Engineer: The target is the DNA protection during starvation protein from Bacillota, and the binder is a 69-residue minibinder.

Target sequence: MKNVQEVNKYLANLAIWNVKLHNLHFNVVGSQFVPTHEYLESVYDNAFEYYDAVAELLKMKGEEPVVRVSEYLKIASIEELDGRNFSVKEVYEILQGDFKLMSDLALAIRSAADEEDNFALVSLMEDHLAYYEKQLWFLRASLA

Starting binder: NDSAEDEKELEELFEQLQPLFKKLWKDGEDDEELNQQIYALMQKFMKAMKKVEAGEKARRAARRAARAQ

The predicted pose of the binder on its target:
């Protein structure tokens, strides 16, 4: 497959994002703490499921997933945050940016996979894109 | 059909939530009645999103299987 580096960047993002989402999950404050805390849990559970599926797909295609955190930090485009309190609105704003970044990368990967007739990767990215688009729809409306 | 009903439920919950979030951001977090309304609707909305997404995923898988034949 031609786009192994971009898929490994996406894998690294999912790994780093899982930790970032836990930071937000631990540190969100405000009146809507409980539903936001639960929403963040659903997002990081989803991100880990996606991480596993992407790494398995790389192996099934005879490629090697990047598996070291030190390498993830070098290639990921998700920005980490220091631990601090985050308001619910701020959490939604951060999520909106991260979902857009992940959606853009998944779309690029899908396009490259489609050119190669890599239908397994196209299928996987279509599922990820649908999820990201739904979350972005919710977040955009909630923040308007 | 289950998928059409799931999508309708999601859209109805979304229409209820959107103005409440707008009010929350504008007026702040001191309105306990508003806080409770958003909490209850968010629980239902998150569940509805999962249902709709699962249905969409199943339909994509079915279309892929049909194309392979």
């Amino acid at each position: 497959m031609k786009n192994v580096q971009e898929v490994n960047k996406y894998l690294a993002n999912l790994a780093i994002w899982n930790v970032k989402l836990h930071n937000l999950h631990f540190n969100v404050v405000g009146s809507q703490f409980v539903p936001t805390h639960e929403y963040l849990e659903s997002v990081y559970d989803n991100a880990f499921e996606y991480y596993d599926a992407v790494a398995e797909l790389l192996k099934m295609k005879g490629e090697e997933p990047v598996v070291r955190v030190s390498e993830y930090l070098k290639i990921a485009s998700i920005e980490e945050l220091d631990g601090r309190n985050f308001s619910v609105k701020e959490v939604y704003e951060i999520l909106q940016g991260d979902f857009k970044l992940m959606s853009d990368l998944a779309l690029a990967i899908r396009s490259a996979a489609d050119e190669e007739d890599n239908f397994a990767l196209v299928s996987l990215m279509e599922d990820h894109l649908a999820y990201y688009e739904k979350q972005l729809w919710f977040l955009r409306a909630s923040l308007a | 059909n289950d998928s059409a009903e799931d999508e309708k439920e999601l859209e109805e919950l979304f229409e209820q939530l959107q103005p409440l979030f707008k009010k929350l951001w504008k007026d702040g977090e001191d309105d306990e009645e508003l806080n409770q309304q958003i909490y209850a609707l968010m629980q239902k909305f998150m569940k509805a999103m999962k249902k709709v997404e699962a249905g969409e995923k199943a339909r994509r898988a079915a279309r892929r299987a049909a194309r392979a034949q």

What does the site look like?

Analyst: It is mostly helical. The target's Trp137, Phe138 and Ala141 form a hydrophobic patch, with Pro35, Tyr92 and a loop bearing Ser31 nearby. Toward one end lie its charged Glu126, Asp127 and Lys134. The binder lays two helices across this surface. All structures and binding effects here are computed, not measured.

Engineer: Take the best design so far as the parent for each mutant. What does p.Glu11Ala do to the binder?

Analyst: It is predicted to be harmless but brings no gain, so the parent stays. Neither glutamate nor alanine at this first-helix position keeps a lasting hold on the target.

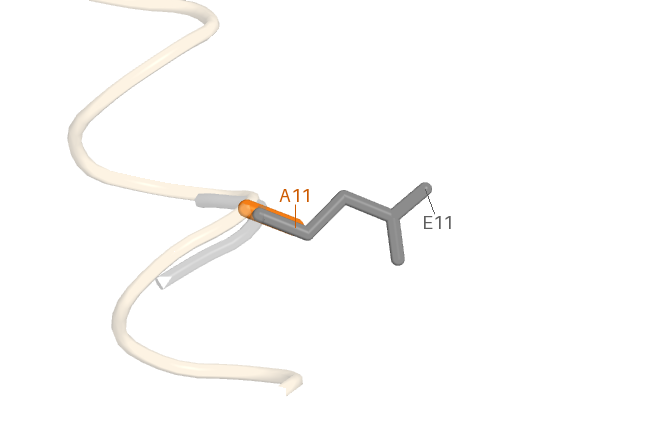
The p.Glu11Ala change, with no target residue near enough to draw; close-ups show old side chains gray, new ones orange and target residues blue. In every panel, a dashed line is a polar contact in that particular model; the text goes by what most predictions agree on, which may be fewer bonds.

Engineer: And p.Asn35Val/p.Met49Gly/p.Arg64Gln?

Analyst: That mutant is predicted to be very harmful and is dropped. In the parent's second helix, Asn35 hydrogen-bonds to the target's Ser31 and Gln32, Met49 rests against its Lys134 and Gln135, and Arg64 pairs with its Glu126 and Asp127. The mutant cannot be placed reliably, and no single change can be blamed.

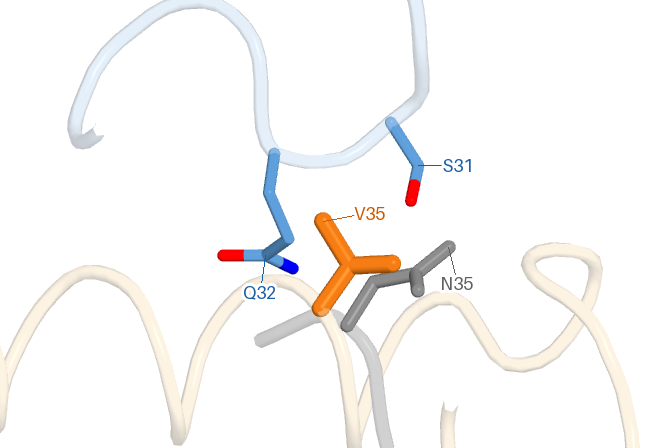
The p.Asn35Val change beside target Ser31 and Gln32.

Engineer: What about p.Gln43Met?

Analyst: This is predicted to be helpful, and it becomes the parent. Gln43, in the second helix, donates a hydrogen bond to the target's Glu38. Methionine instead lies against both Pro35 and Glu38 of the target. Covering the nonpolar proline ring probably outweighs that bond, as well as the contact that binder Lys57 loses with target Asp127.

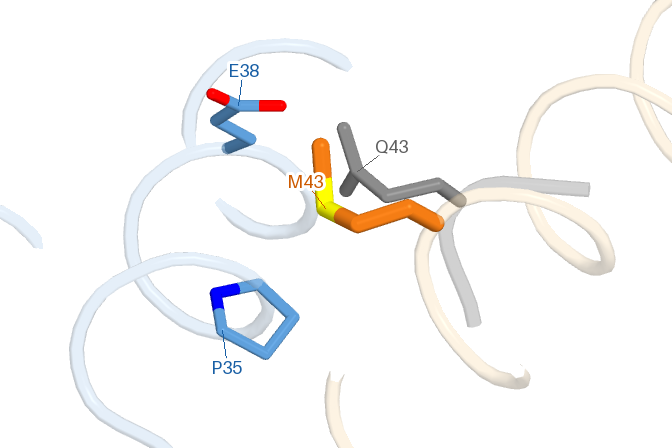
The p.Gln43Met change with target Pro35 and Glu38.

Engineer: How does p.Arg64Met fare?

Analyst: The prediction is harmful, so arginine stays. It hydrogen-bonds to the target's Ser123 and forms a salt bridge with its Asp127, whereas methionine only grazes Ser123. This acidic end of the site seems to need a charged hydrogen-bond donor.

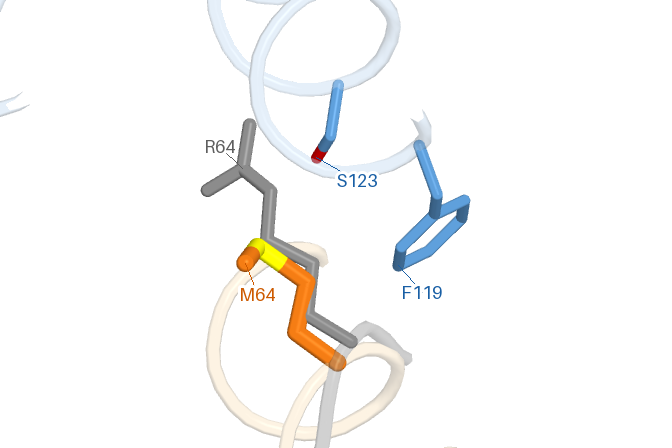
The p.Arg64Met change near target Phe119 and Ser123, with the old binder overlaid on the new pose.

Engineer: Next, p.Met43Tyr?

Analyst: Tyrosine is predicted to be harmful and is not kept. Methionine's contacts with target Pro35 and Glu38 vanish, and binder Tyr39 loses a backbone hydrogen bond with target Gln32. A rigid ring presumably cannot settle where the flexible chain does.

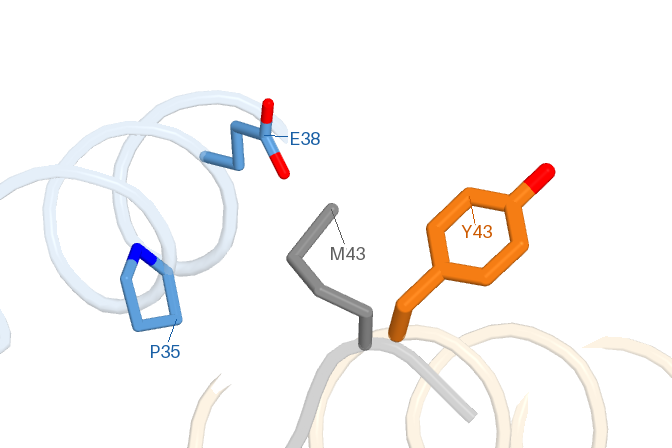
The p.Met43Tyr change with target Pro35 and Glu38.

Engineer: What happens with p.Glu29Asn/p.Met43His/p.Met49Thr?

Analyst: Together they are predicted to be strongly harmful, leaving the parent in place. In the binder's loop, Glu29 bonds to the backbone of target Ser31, which asparagine hardly reaches. His43 bonds to target Glu38 but leaves Pro35, and Thr49 shifts from target Lys134 to Tyr131. The first helix gains contacts, but binder Asn35 and Tyr39 lose hydrogen bonds to the target's loop. That loosening may matter, though the changes cannot be separated.

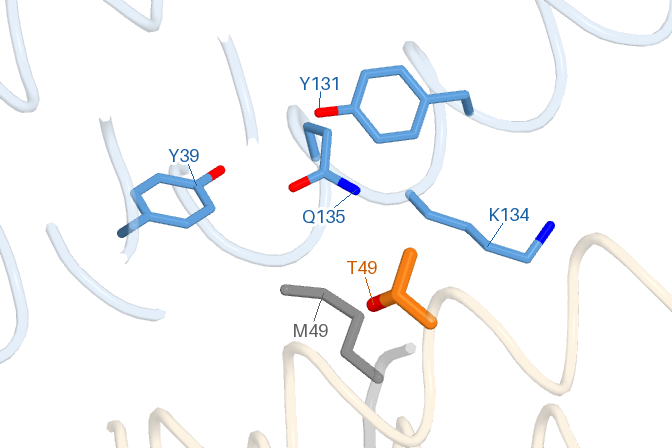
The p.Met49Thr change among target Tyr39, Tyr131, Lys134 and Gln135.

Engineer: And p.Leu10Trp/p.Ile38Pro/p.Glu53Asp?

Analyst: This too is predicted to be very harmful, and is discarded. The parent's Leu10 touches target Trp137, its Ile38 touches Gln32, and its Glu53 meets Tyr131, Lys134 and Gln135. No trustworthy arrangement emerges for the mutant. Proline tends to disrupt helices, making it a suspect, but it is not tested alone.

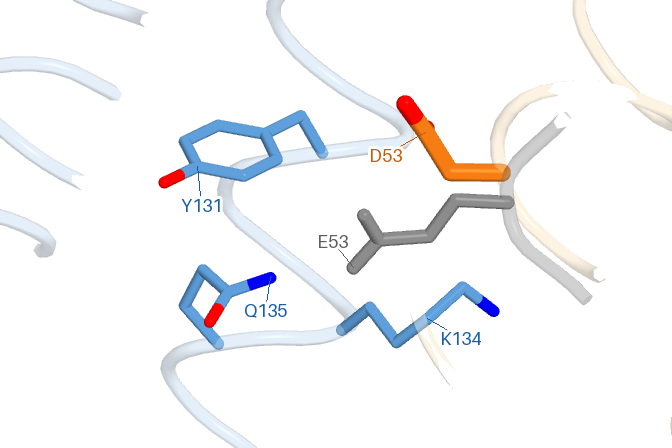
The p.Glu53Asp change near target Tyr131, Lys134 and Gln135.

Engineer: What does p.Met46Lys do?

Analyst: It is predicted to be severely harmful, so methionine stays. Met46, midway along the second helix, nestles against the target's Pro35, Glu38 and Tyr39. Lysine keeps only a salt bridge with Glu38. The ion pair apparently cannot repay the lost packing and the cost of placing a charge in a largely nonpolar spot.

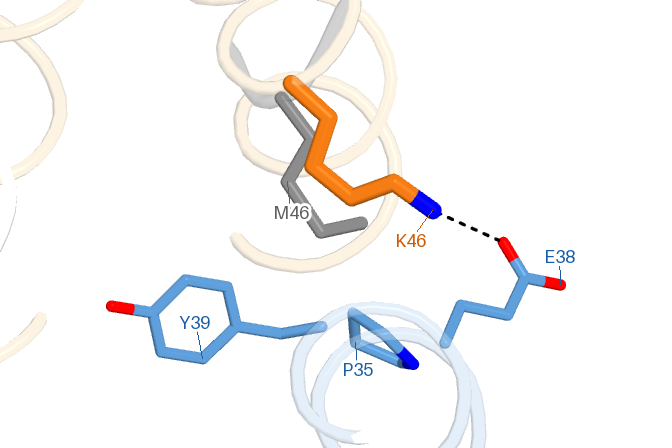
The p.Met46Lys change with target Pro35, Glu38 and Tyr39.

Engineer: How about p.Glu53Phe?

Analyst: Phenylalanine comes out as harmful in the prediction and is rejected. It retains the contact with target Tyr131, but loses glutamate's contact with Lys134 and hydrogen bond to Gln135. A bulky, uncharged ring may suit these polar neighbours poorly.

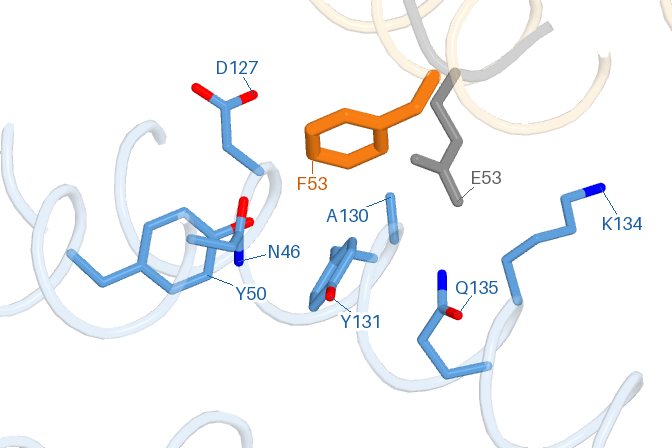
The p.Glu53Phe change with target residues including Tyr131, Lys134 and Gln135.

Engineer: And p.Arg60Lys?

Analyst: That is predicted to be harmful, so the parent is unchanged. Arg60 forms a salt bridge with target Asp127. Lysine keeps it and also reaches the target's Glu126 and Ser123, but binder Arg64, one helical turn along, loses its own bridge to Asp127 and its packing against Ser123. Lysine may simply be taking its neighbour's partners.

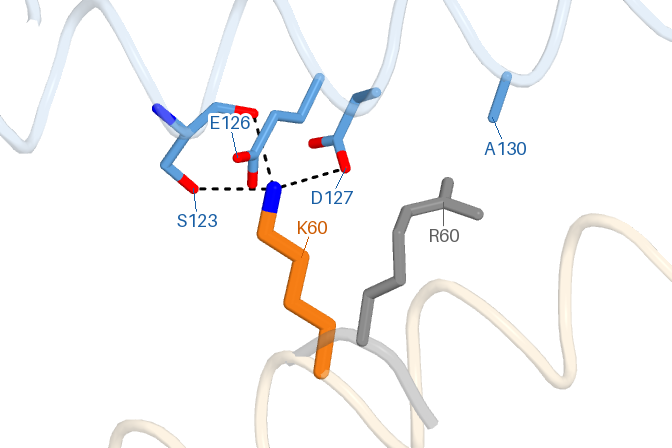
The p.Arg60Lys change with target Ser123, Glu126, Asp127 and Ala130.

Engineer: What of p.Phe14Leu?

Analyst: Leucine is predicted to be helpful, and this mutant becomes the parent. Phe14, in the first helix, touches the target's Trp137 and Ala141, and leucine adds Phe138. The smaller side chain probably fits the patch more closely. Binder Glu11 now reaches Trp137 too, while Glu7 replaces Glu56 as the binder's salt-bridge partner for target Lys134.

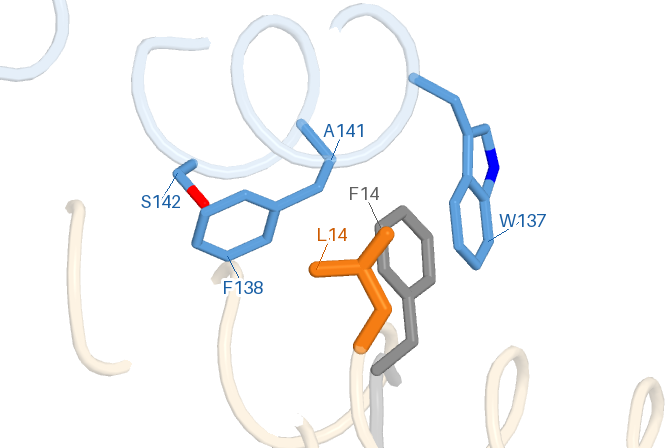
The p.Phe14Leu change with target Trp137, Phe138, Ala141 and Ser142.

Engineer: What about p.Glu53Asp by itself?

Analyst: Alone it is predicted to be harmless, with no advantage, so glutamate stays. The shorter aspartate loses the hydrogen bond to target Gln135 and only brushes Tyr131 and Lys134, while binder Glu56 regains its bridge to Lys134. The Gln135 bond thus looks dispensable, and phenylalanine's trouble more likely reflects bulk or lost charge.

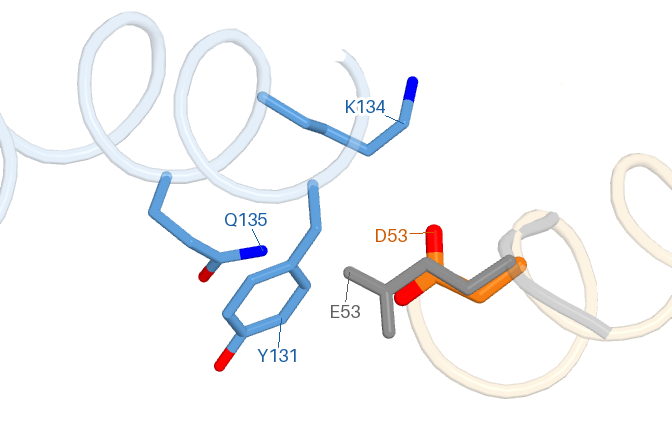
The p.Glu53Asp change beside target Tyr131, Lys134 and Gln135.

Engineer: And p.Ser3Leu/p.Glu29Asp/p.Arg59Glu?

Analyst: The combination is predicted to be helpful, and all three changes carry forward. Asp29 keeps glutamate's contacts with target Gly30 and Ser31 and adds a hydrogen bond to the serine side chain. Binder positions 3 and 59 stay clear of the target before and after. Binder Arg64 gains bonds to target Glu126 and the Ser123 backbone, and Glu56 takes target Lys134 back from Glu7. Asp29 offers a plausible explanation, but the credit belongs to the set.

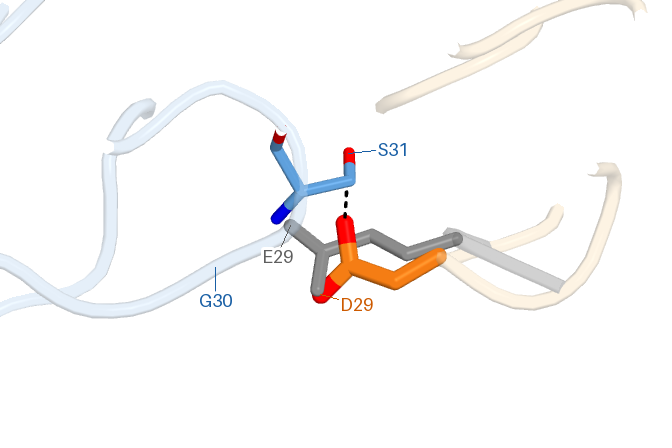
The p.Glu29Asp change with target Gly30 and Ser31.

Engineer: What does p.Glu11Lys do?

Analyst: The charge reversal is predicted to be harmless, no better or worse, and is not adopted. Both side chains lean on target Trp137, probably through their carbon stems, so the charge at the tip seems unimportant.

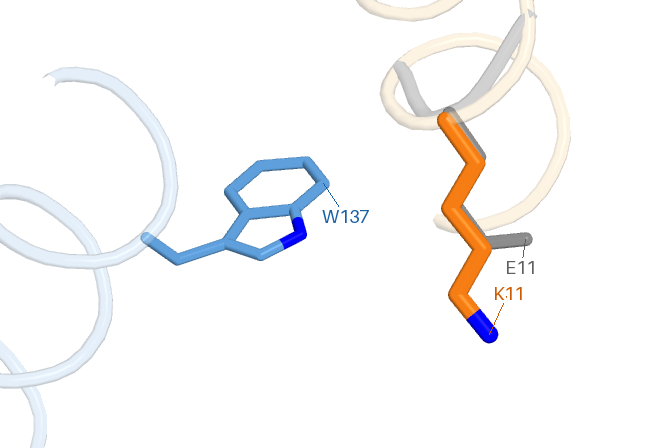
The p.Glu11Lys change next to target Trp137.

Engineer: How does p.Leu14Glu/p.Phe45His/p.Glu56Asp fare?

Analyst: It is predicted to be highly harmful and is set aside. Glu14 and His45 still touch target Phe138, but both lose Trp137, and Glu14 also loses Ala141. Asp56 no longer bridges to target Lys134, although binder Glu7 steps in. Binder Leu10 and Gln18 also come off the hydrophobic patch. Putting polar groups there is a likely cause, though no change is isolated.

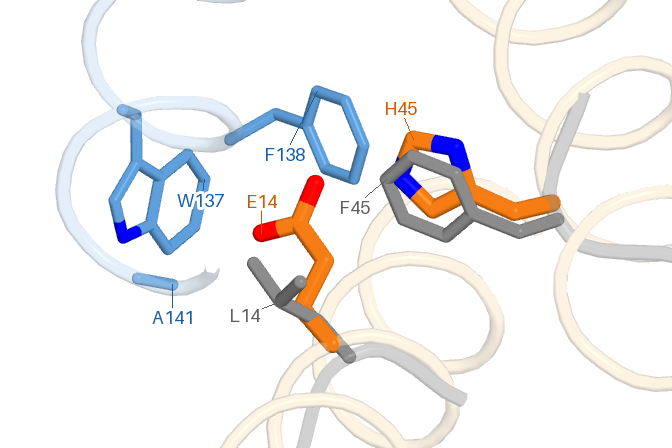
The p.Leu14Glu/p.Phe45His changes with target Trp137, Phe138 and Ala141.

Engineer: And p.Ala66Gln?

Analyst: This is predicted to be harmless and leaves the parent as it is. Position 66, near the binder's C-terminus, does not engage the target with either side chain. Binder Arg64 picks up a contact with target Phe119, to no evident benefit.

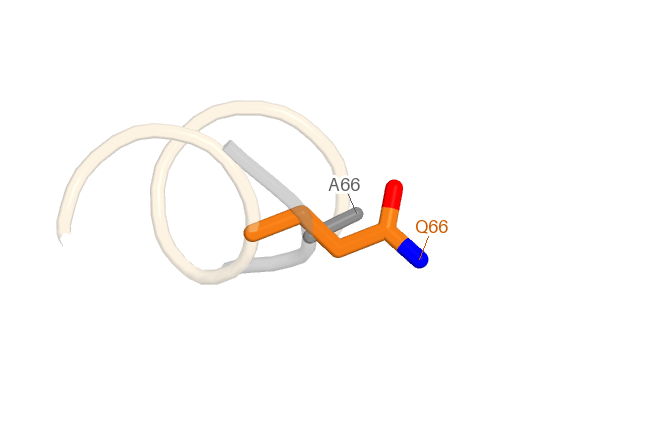
The p.Ala66Gln change, with no target residue close enough to show.

Engineer: What about p.Met49His?

Analyst: Histidine is predicted to be harmful, so methionine remains. It swaps packing against target Lys134 for a hydrogen bond to Gln135. Binder Glu53 loses its own bond to that glutamine, and Arg64 loosens from target Ser123. A flexible nonpolar chain seems better suited to lying along the lysine's stem.

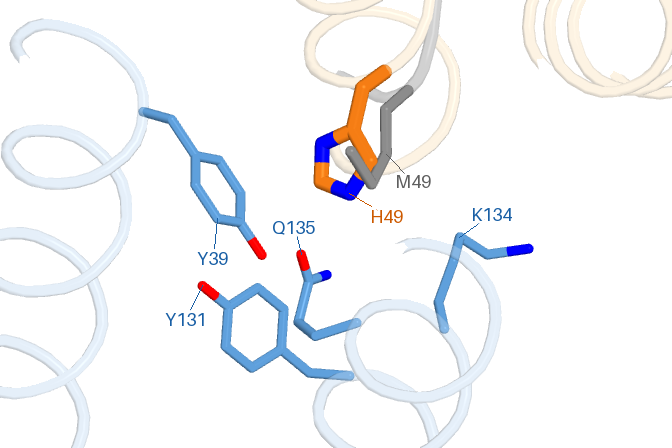
The p.Met49His change among target Tyr39, Tyr131, Lys134 and Gln135.

Engineer: And p.Trp25Phe/p.Asp29Met/p.Met49Leu?

Analyst: The set is predicted to be harmful and is not kept. Phe25, in the first helix, still meets the target's Val88, Lys89 and Tyr92 and adds Leu143, but lacks tryptophan's ring NH for bonding to the Ser142 backbone. Met29 lets go of target Gly30 and Ser31, while Leu49 still touches Lys134. Binder Asp30 and Asn35 form new hydrogen bonds to the target's loop, apparently too little to compensate. Which change costs most is unresolved.

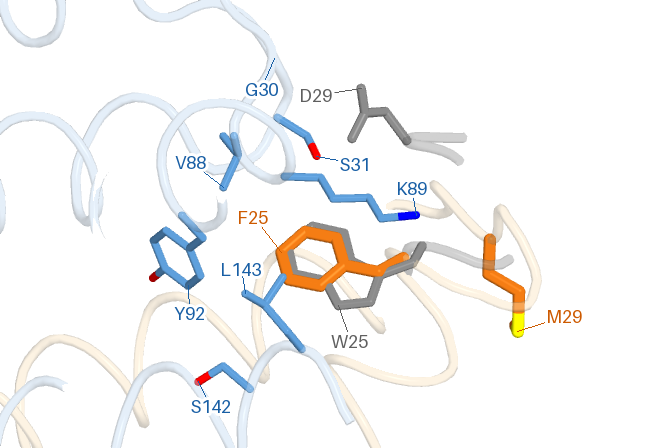
The p.Trp25Phe/p.Asp29Met changes with target residues including Ser31, Val88, Tyr92 and Ser142.

Engineer: What does p.Gln18Ile do?

Analyst: Isoleucine is predicted to be harmless, without improving on the parent, so glutamine stays. Both touch target Ala141, and binder Glu11 slips off target Trp137. Extra hydrophobicity seems to earn nothing at this edge of the patch.

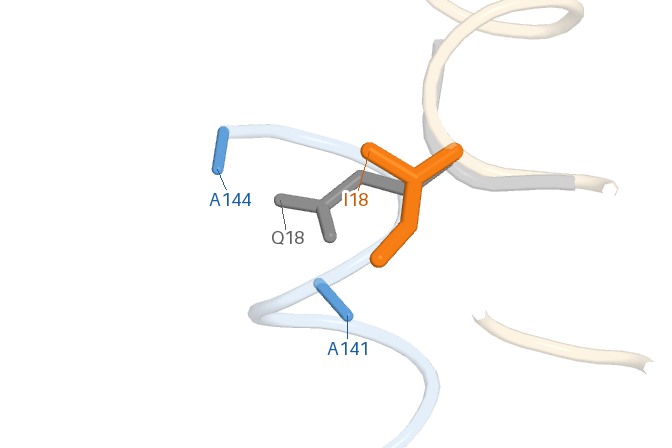
The p.Gln18Ile change with target Ala141 and Ala144.

Engineer: Which design is best overall?

Analyst: The one carrying p.Ser3Leu/p.Phe14Leu/p.Glu29Asp/p.Gln43Met/p.Arg59Glu. It is predicted to bind far better than the starting design, and its interface is modelled with confidence.

Final binder: NDLAEDEKELEELLEQLQPLFKKLWKDGDDDEELNQQIYALMMKFMKAMKKVEAGEKAERAARRAARAQ

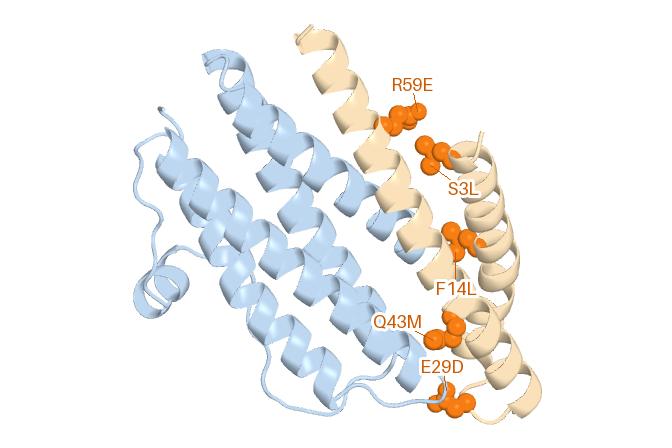
The whole final complex, with the target pale blue, the binder pale orange and side chains that differ from the start as orange spheres.

Engineer: So what does this target want from a binder?

Analyst: The predictions favor a nonpolar core with well-fitted side chains: binder Leu14 on the target's Trp137, Phe138 and Ala141, Met43 and Met46 around its Pro35, and Met49 along its Lys134. Binder Leu10, Phe21, Trp25, Met42 and Phe45 extend that packing, though none is tested alone.

At the edges they favor polar partners: binder Arg60 and Arg64 facing the target's acidic Glu126 and Asp127, and an acidic residue at binder position 53. The best design also holds target Ser31 through its Asp29 and Asn35. Binder positions 11, 18 and 66 tolerate the changes tried.

The predictions argue against aromatic rings at binder positions 43 and 53, lysine at 46 or 60, histidine at 49 and methionine at 64. A new salt bridge or hydrogen bond appears to be a poor trade here when it costs nonpolar packing or takes a neighbour's partner.